Nanobody substitutions against an N-acetyltransferase

The target is an N-acetyltransferase, or possibly one domain of it, with this sequence: MALRVADNPGKSRFEIFDAAEEGGAEEVAGFAEYHLYRDQIAFIHTEVDPRFGGRGLGGALARAALDAARERELAVLPFCPFIRGWIGKHPEYVDLVPEGERPRFGF

The binder is a nanobody (VHH) that starts as: QLQLVESGGGLVQAGGSLRLSCTASGSNYDMGWFRQGPGKEREFVAYIMGRGNSTYYADSVKGRFTISRDNAKNTLYLQMNSLKSEDTAVYYCAAQKVSGDDASTVWGKGTRVTVSS

The predicted pose of the binder on its target:
């Protein structure tokens, strides 16, 4: 089954859910917490629940959150080390980081 | 194993100042402060990158709180000025751990700050 990522603005985080099971509710398997300011989204805190580790959930979460930021025309400030490291491995996403801020994050 | 120990909490009058400390058993982590007020969910306060010392603050504390670190002592600080009753909370030190596609947080035990009128 496909992994689902959704924005939860009430908690200021993107959430990745495990696959739905036999009539049970989906569980939040990880999240990327953010802070919005004007046209910027700062990613500050990312976790993947260890029960779901090793399944590519962190990468799927990062891609979906960054694609959403691009769709919403938000500039990205990747303070959290997971999202920052992921962008480093996927340089096509560096353009989301404002040019003047790139040296600050090691780009 | 990385461990975080907070200190410096206490009772302070509104308008006052307090400095929290967090001693880490290791170095070079991206670190931050979070807090949980009575009946509320944990919320972000301030963040400092392990490399380059770039900082970021929640809107509610910007201009009043300063996060800093002393790498020689493996100690993270939060200087809290112009305290308000809304700042009453347990303050938690946090460090981010990344391993491949996994991300987790090491939390301290917390230190209580009570701001009285």
């Amino acid at each position: 089954m496909a992994l689902r990522v959704a924005d939860n603005p009430g908690k200021s985080r993107f959430e990745i859910f495990d696959a739905a099971e036999e009539g049970g509710a989906e569980e939040v398997a990880g999240f990327a917490e953010y802070h919005l300011y004007r046209d910027q989204i700062a990613f500050i805190h990312t976790e993947v629940d260890p029960r779901f580790g090793g399944r590519g959930l962190g990468g799927a979460l990062a891609r979906a959150a960054l694609d959403a930021a691009r769709e919403r025309e938000l500039a990205v400030l990747p303070f959290c080390p997971f999202i920052r490291g992921w962008i480093g491995k996927h340089p096509e996403y560096v353009d989301l980081v404002p040019e003047g801020e790139r040296p600050r994050f090691g780009f | 194993q990385l461990q975080l120990v907070e200190s410096g909490g206490g009772l302070v009058q509104a308008g006052g100042s307090l400095r929290l400390s967090c001693t880490a058993s290791g170095s070079n982590y991206d670190m931050g402060w979070f807090r949980q007020g009575p009946g509320k969910e944990r919320e972000f306060v301030a963040y400092i990158m392990g490399r380059g010392n770039s900082t970021y603050y929640a809107d509610s504390v910007k201009g009043r709180f300063t996060i800093s670190r002393d790498n020689a002592k493996n100690t993270l600080y939060l200087q809290m000025n112009s305290l308000k009753s809304e700042d009453t909370a347990v303050y938690y030190c946090a460090a981010q751990k990344v391993s491949g596609d996994d991300a987790s947080t090491v939390w301290g035990k917390g230190t209580r700050v009570t701001v009285s009128s």

The site spans target strands (E33, H35, A42, I44 to V48), loops (G53, G54, G56, F79) and helices (G58, G59, P81, F82, R84, K89, R104, F105). Numbering runs sequentially along each chain and follows no antibody scheme.

All structures and effects here come from comparing computed predictions, and none is measured. Each step alters the binder's parent sequence, meaning the best design so far, and substitutions carry forward only where stated.

1. What follows from D to W at position 30 with Q to N at position 96? Predicted binding is much weaker. In the parent sequence, D30 forms a salt bridge with target R84, and Q96 rests against target H45 and P81. The variant cannot be placed reliably, so its contacts offer no explanation.

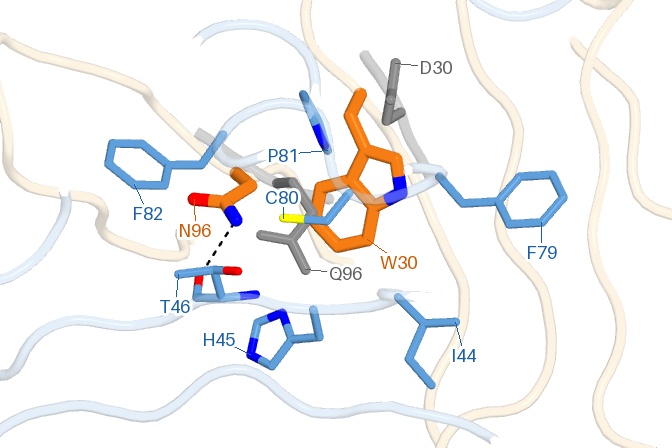
Binder positions 30 (D to W) and 96 (Q to N), with old side chains gray, new ones orange and target residues, including H45 and P81, blue. Only one of the repeated predictions is pictured each time, with dashes for its possible hydrogen bonds; the text counts only contacts that most of the models share.

2. Does S to T at position 104 matter? The prediction hardly moves. Serine grazes target T46 and E47, while threonine leans on target P50, a contact that seems to add little.

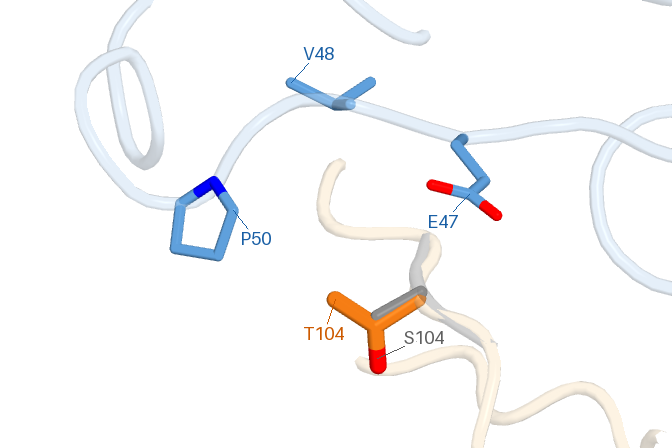
S to T at position 104, near target E47 and P50.

3. How do Y to W at position 47, V to L at position 98 and D to S at position 101 fare? They are expected to hurt. S101 loses aspartate's hydrogen bonds to the target backbone from G56 to G59, and W47 loses the bond to target F79. L98 keeps valine's partners. No substitution can be blamed individually.

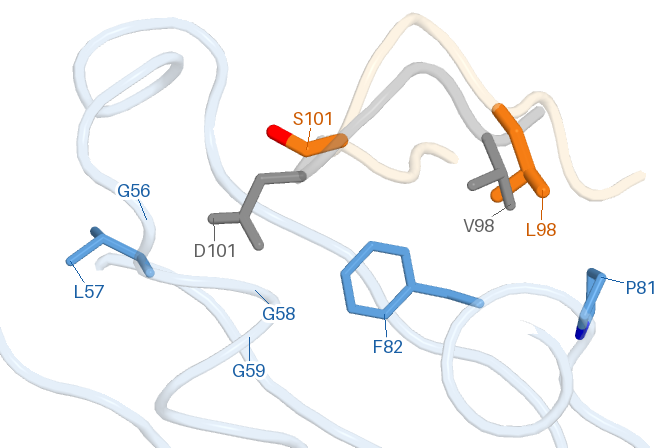
Positions 98 (V to L) and 101 (D to S), with target G56 to G59 and F82.

4. What about D to I at position 30, Y to F at position 47 and T to S at position 105? Predicted binding weakens. I30 cannot pair with target R84, and F47 lacks the hydroxyl that bonded to target F79's backbone. S105 preserves threonine's contacts, making the other two likelier causes.

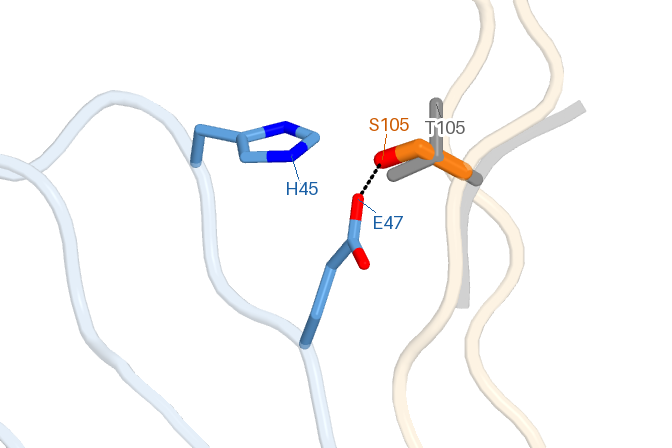
T to S at position 105, beside target H45 and E47.

5. What does T to R at position 105 do? It is expected to hurt. Arginine gains a salt bridge with target E33 but abandons target E47, and binder W107 loses contact with target H45. A long side chain may disturb this stretch of strand.

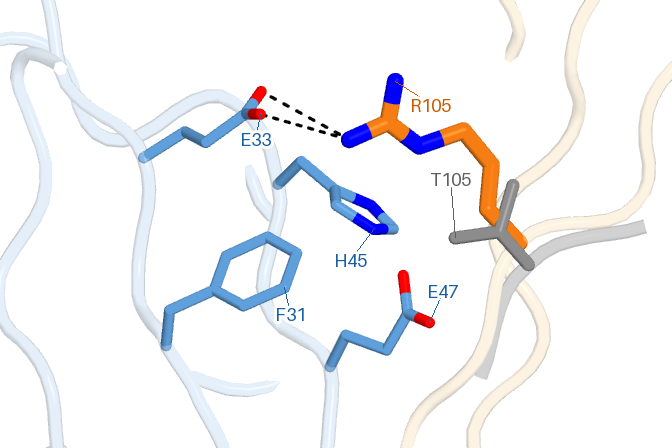
T to R at position 105, with target E33, H45 and E47.

6. Does S to E at position 54 make a difference? Predicted binding stays about level. A salt bridge replaces the hydrogen bond to target R104, apparently an even trade.

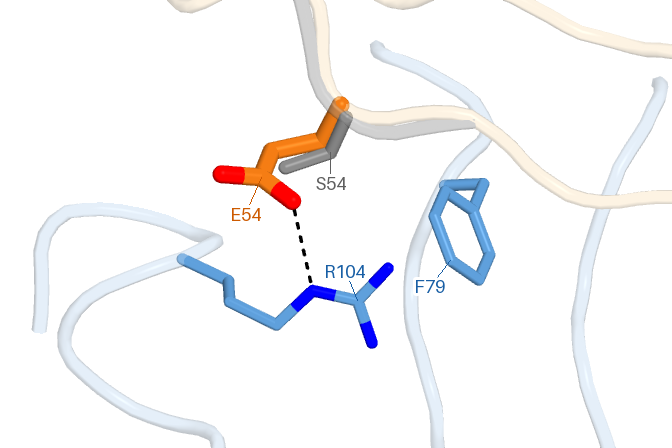
S to E at position 54, near target F79 and R104.

7. How does V to M at position 98 turn out? Modelled binding is weaker. Both side chains lie against target P81 and F82, but binder D101 loses its bonds to the backbone of target L57 and G58. The longer methionine may shift the binder loop.

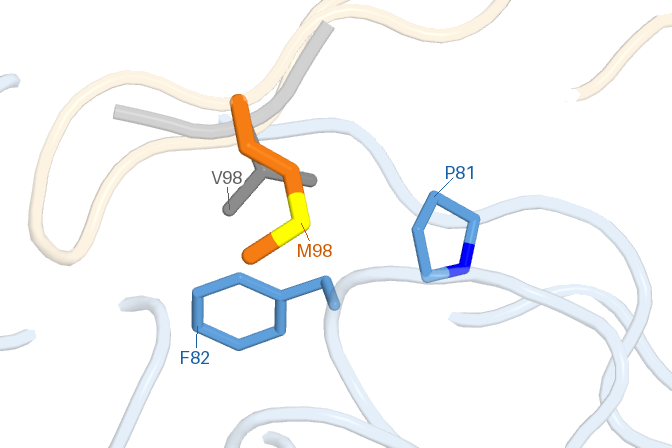
V to M at position 98, beside target P81 and F82.

8. What comes of Y to I at position 56? It is expected to help, and it enters the parent sequence. Isoleucine keeps contact with target F79 but gives up target H35 and A42, while binder Y47 loses its bond to target F79. These losses do not explain the gain.

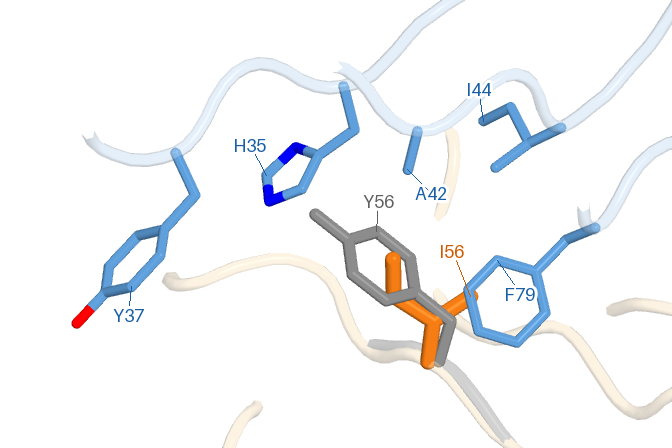
Y to I at position 56, with target H35, A42 and F79.

9. What happens with Y to A at position 47, G to R at position 50 and I to Y at position 56? Predicted binding is stronger, and all three carry forward. The restored Y56 bonds to target H35 and contacts target A42, I44 and F79, while binder D59 also bonds to target H35. Neither A47 nor R50 touches the target consistently, yet only they now differ from the start. Perhaps alanine leaves Y56 more room.

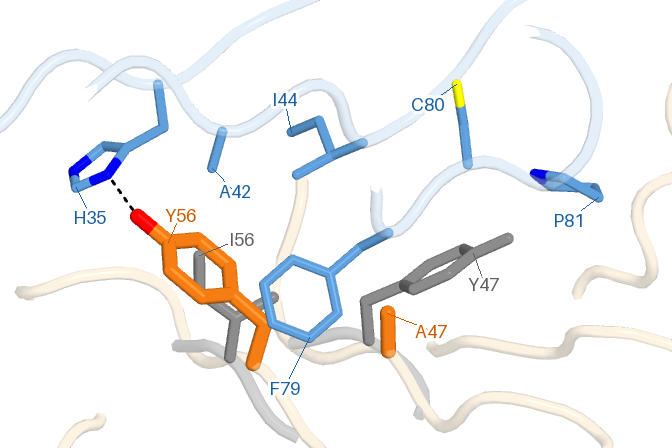
Positions 47 (Y to A) and 56 (I to Y), with target H35, I44 and F79.

10. How do S to L at position 54 and V to I at position 98 compare with the parent sequence? The pair is expected to hurt. Leucine reaches target F79 and F105, which binder M49 then no longer touches, and binder positions 54 and 55 both lose hydrogen bonds to target R104. I98 keeps valine's partners, so the polar losses may matter more.

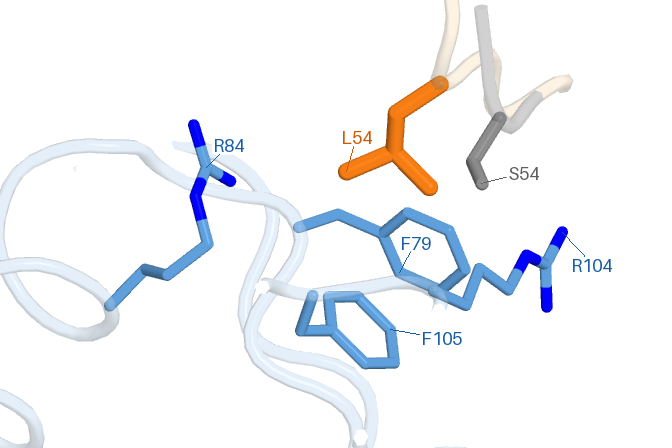
S to L at position 54, near target F79, R104 and F105.

11. What results from S to Y at position 54, G to A at position 100 and D to S at position 101? Predicted binding falls sharply. Y54 bonds to target E101 in place of target R104, and A100 stays peripheral. S101 again forfeits the bonds to target G56 through G59, suggesting that this glycine-rich backbone favors a carboxylate, though the substitution is not tested alone.

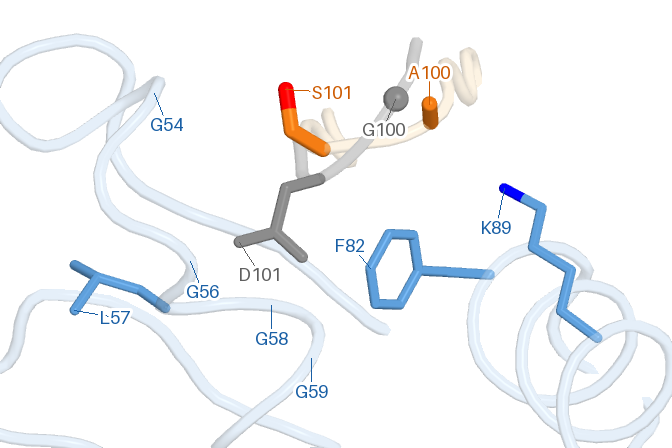
Positions 100 (G to A) and 101 (D to S), with target G56 to G59 and K89.

12. What about Y to D at position 56, D to F at position 102 and T to S at position 105? Computed binding is weaker. D56 still bonds to target H35 but no longer covers target A42 and I44. F102 settles against target P50 and G53, and S105 loses the bond to target E47. Either loss could contribute.

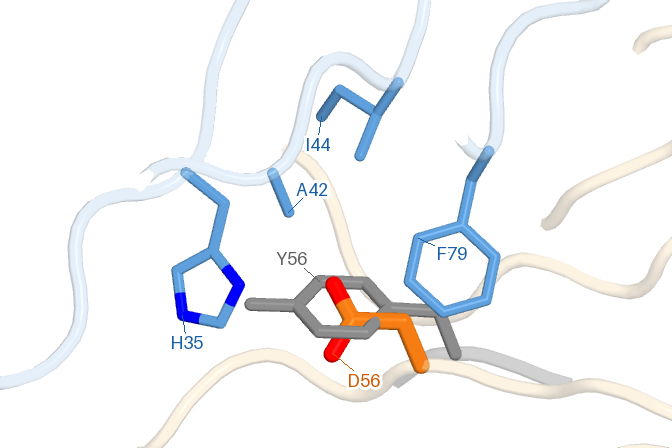
Y to D at position 56, with target H35, A42, I44 and F79.

13. Where do S to N at position 54 and Q to F at position 96 lead? They strengthen predicted binding and join the parent sequence. N54 keeps a bond to target R104, adds one to its backbone and touches target F79. F96 gives up a bond to target I44's backbone but stays against target H45 and P81, rings that may suit an aromatic neighbor. The credit cannot be divided.

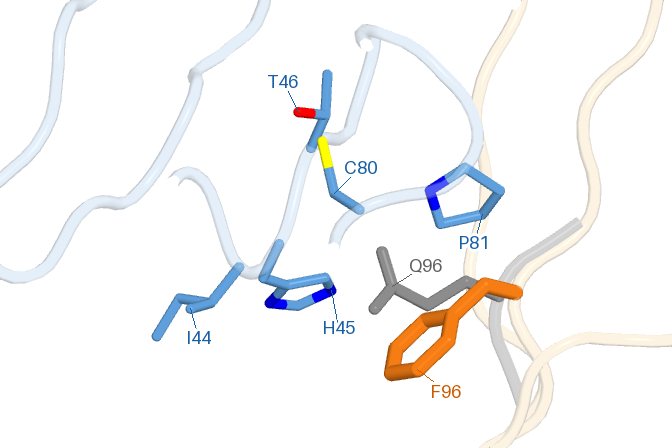
Q to F at position 96, beside target H45 and P81.

14. What is the effect of D to R at position 102 with A to M at position 103? They are expected to hurt badly. In the parent sequence, D102 bonds to target G54's backbone, while A103 nestles against target T46 and F82 and pairs backbones with target V48. The variant has no dependable placement, so crowding is only a guess.

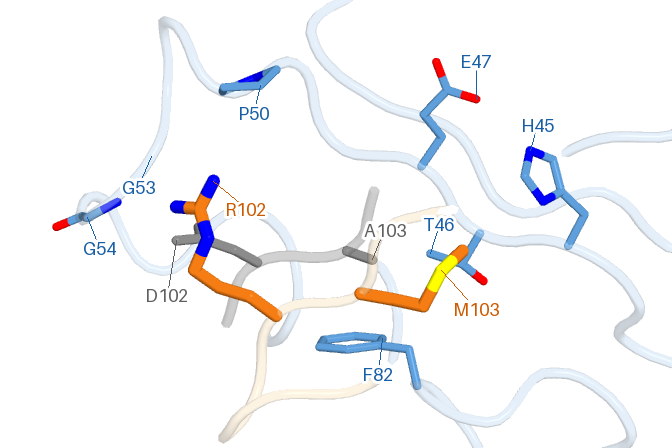
Positions 102 (D to R) and 103 (A to M), with target T46, G54 and F82.

15. How do N to S at position 54 and T to N at position 105 fare? Predicted binding is far weaker. S54 retains only a hydrogen bond to target R104. N105 loses the bonds to target H45 and E47, and binder W107 slips off target H45, so both patches may suffer.

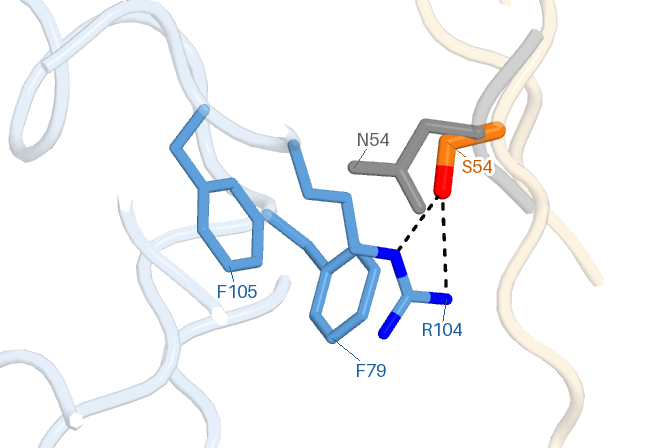
N to S at position 54, near target F79 and R104.

16. What follows from A to Y at position 47, R to I at position 51 and N to S at position 54? Together they are expected to hurt. Y47 regains its bond to target F79, position 51 still has no consistent partner, and S54 loses the bond to target R104's backbone. Contacts are gained as well as lost, leaving the cause unclear.

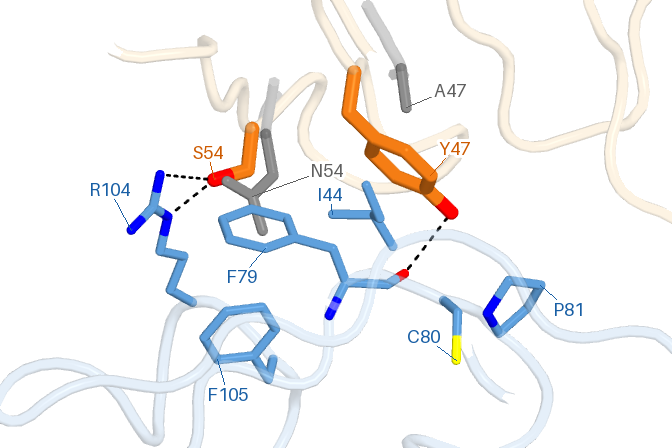
Positions 47 (A to Y) and 54 (N to S), with target F79 and R104.

17. Does G to E at position 100 matter? Predicted binding is essentially unchanged. Like glycine, glutamate only brushes target F82 and K89, and it forms no salt bridge with the lysine.

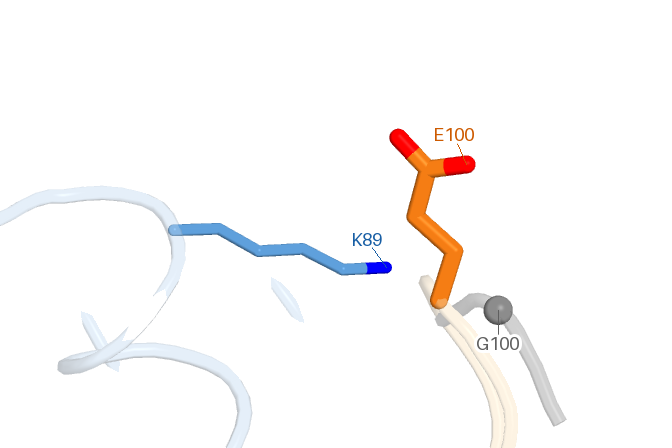
G to E at position 100, near target K89.

18. What do M to I at position 49 and F to E at position 96 do? They weaken predicted binding greatly. I49 adds contacts with target F79 and F105, while binder N54 loses target F79. E96 bonds to target H45 instead of lying against it. Partly burying a charge beside target P81 may be costly, but that substitution is not isolated.

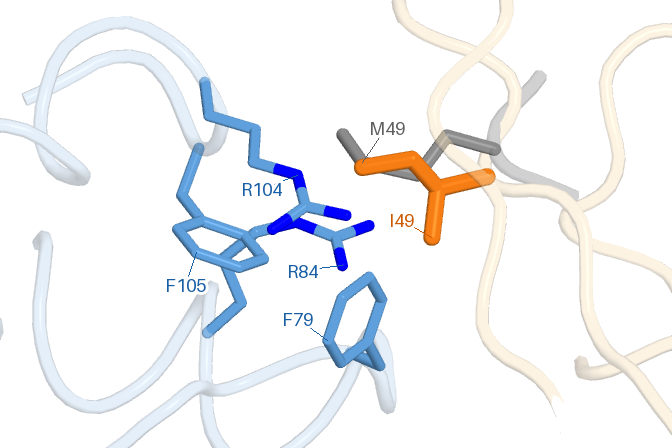
M to I at position 49, with target F79, R84 and F105.

19. What comes of Y to Q at position 56 with A to I at position 103? Modelled binding is much weaker, and no trustworthy complex emerges. Glutamine removes the ring that covered target H35, A42, I44 and F79, and isoleucine may crowd target T46 and F82. Either could be responsible.

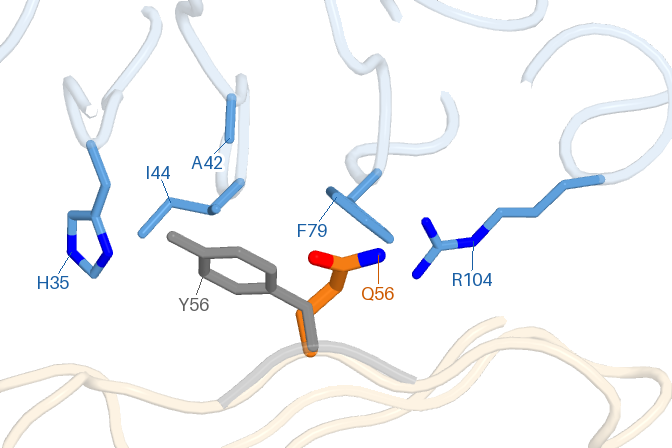
Y to Q at position 56, laid onto the parent sequence's pose, near target H35, I44 and F79.

The best design comes from step 13, with predicted binding far stronger than at the start. It carries Y to A at position 47, G to R at position 50, S to N at position 54 and Q to F at position 96: QLQLVESGGGLVQAGGSLRLSCTASGSNYDMGWFRQGPGKEREFVAAIMRRGNNTYYADSVKGRFTISRDNAKNTLYLQMNSLKSEDTAVYYCAAFKVSGDDASTVWGKGTRVTVSS

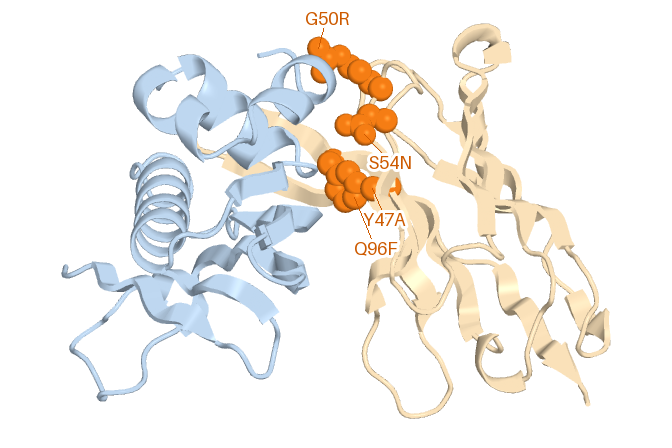
The final complex, with the target pale blue, the binder pale orange and side chains that differ from the start as orange spheres.

What does this target want from a binder? The predictions favor D101 against the target's glycine-rich backbone, D30 opposite target R84, and compact hydrogen bonders: T105 for target H45 and E47, and N54 for target R104. They favor nonpolar packing around target P81 and F82, supplied by F96, V98 and a small A103. Position 56 suits a hydrophobic side chain on target F79, with isoleucine preferred alongside binder Y47, and tyrosine doing better still alongside binder A47 and R50. Positions 100 and 104 tolerate the substitutions tried.

The predictions disfavor M98 and R105, each tested alone. On the less direct evidence of combined substitutions, they also argue against removing the acid at 30 or 101, placing an acid at 56 or 96, or enlarging 103.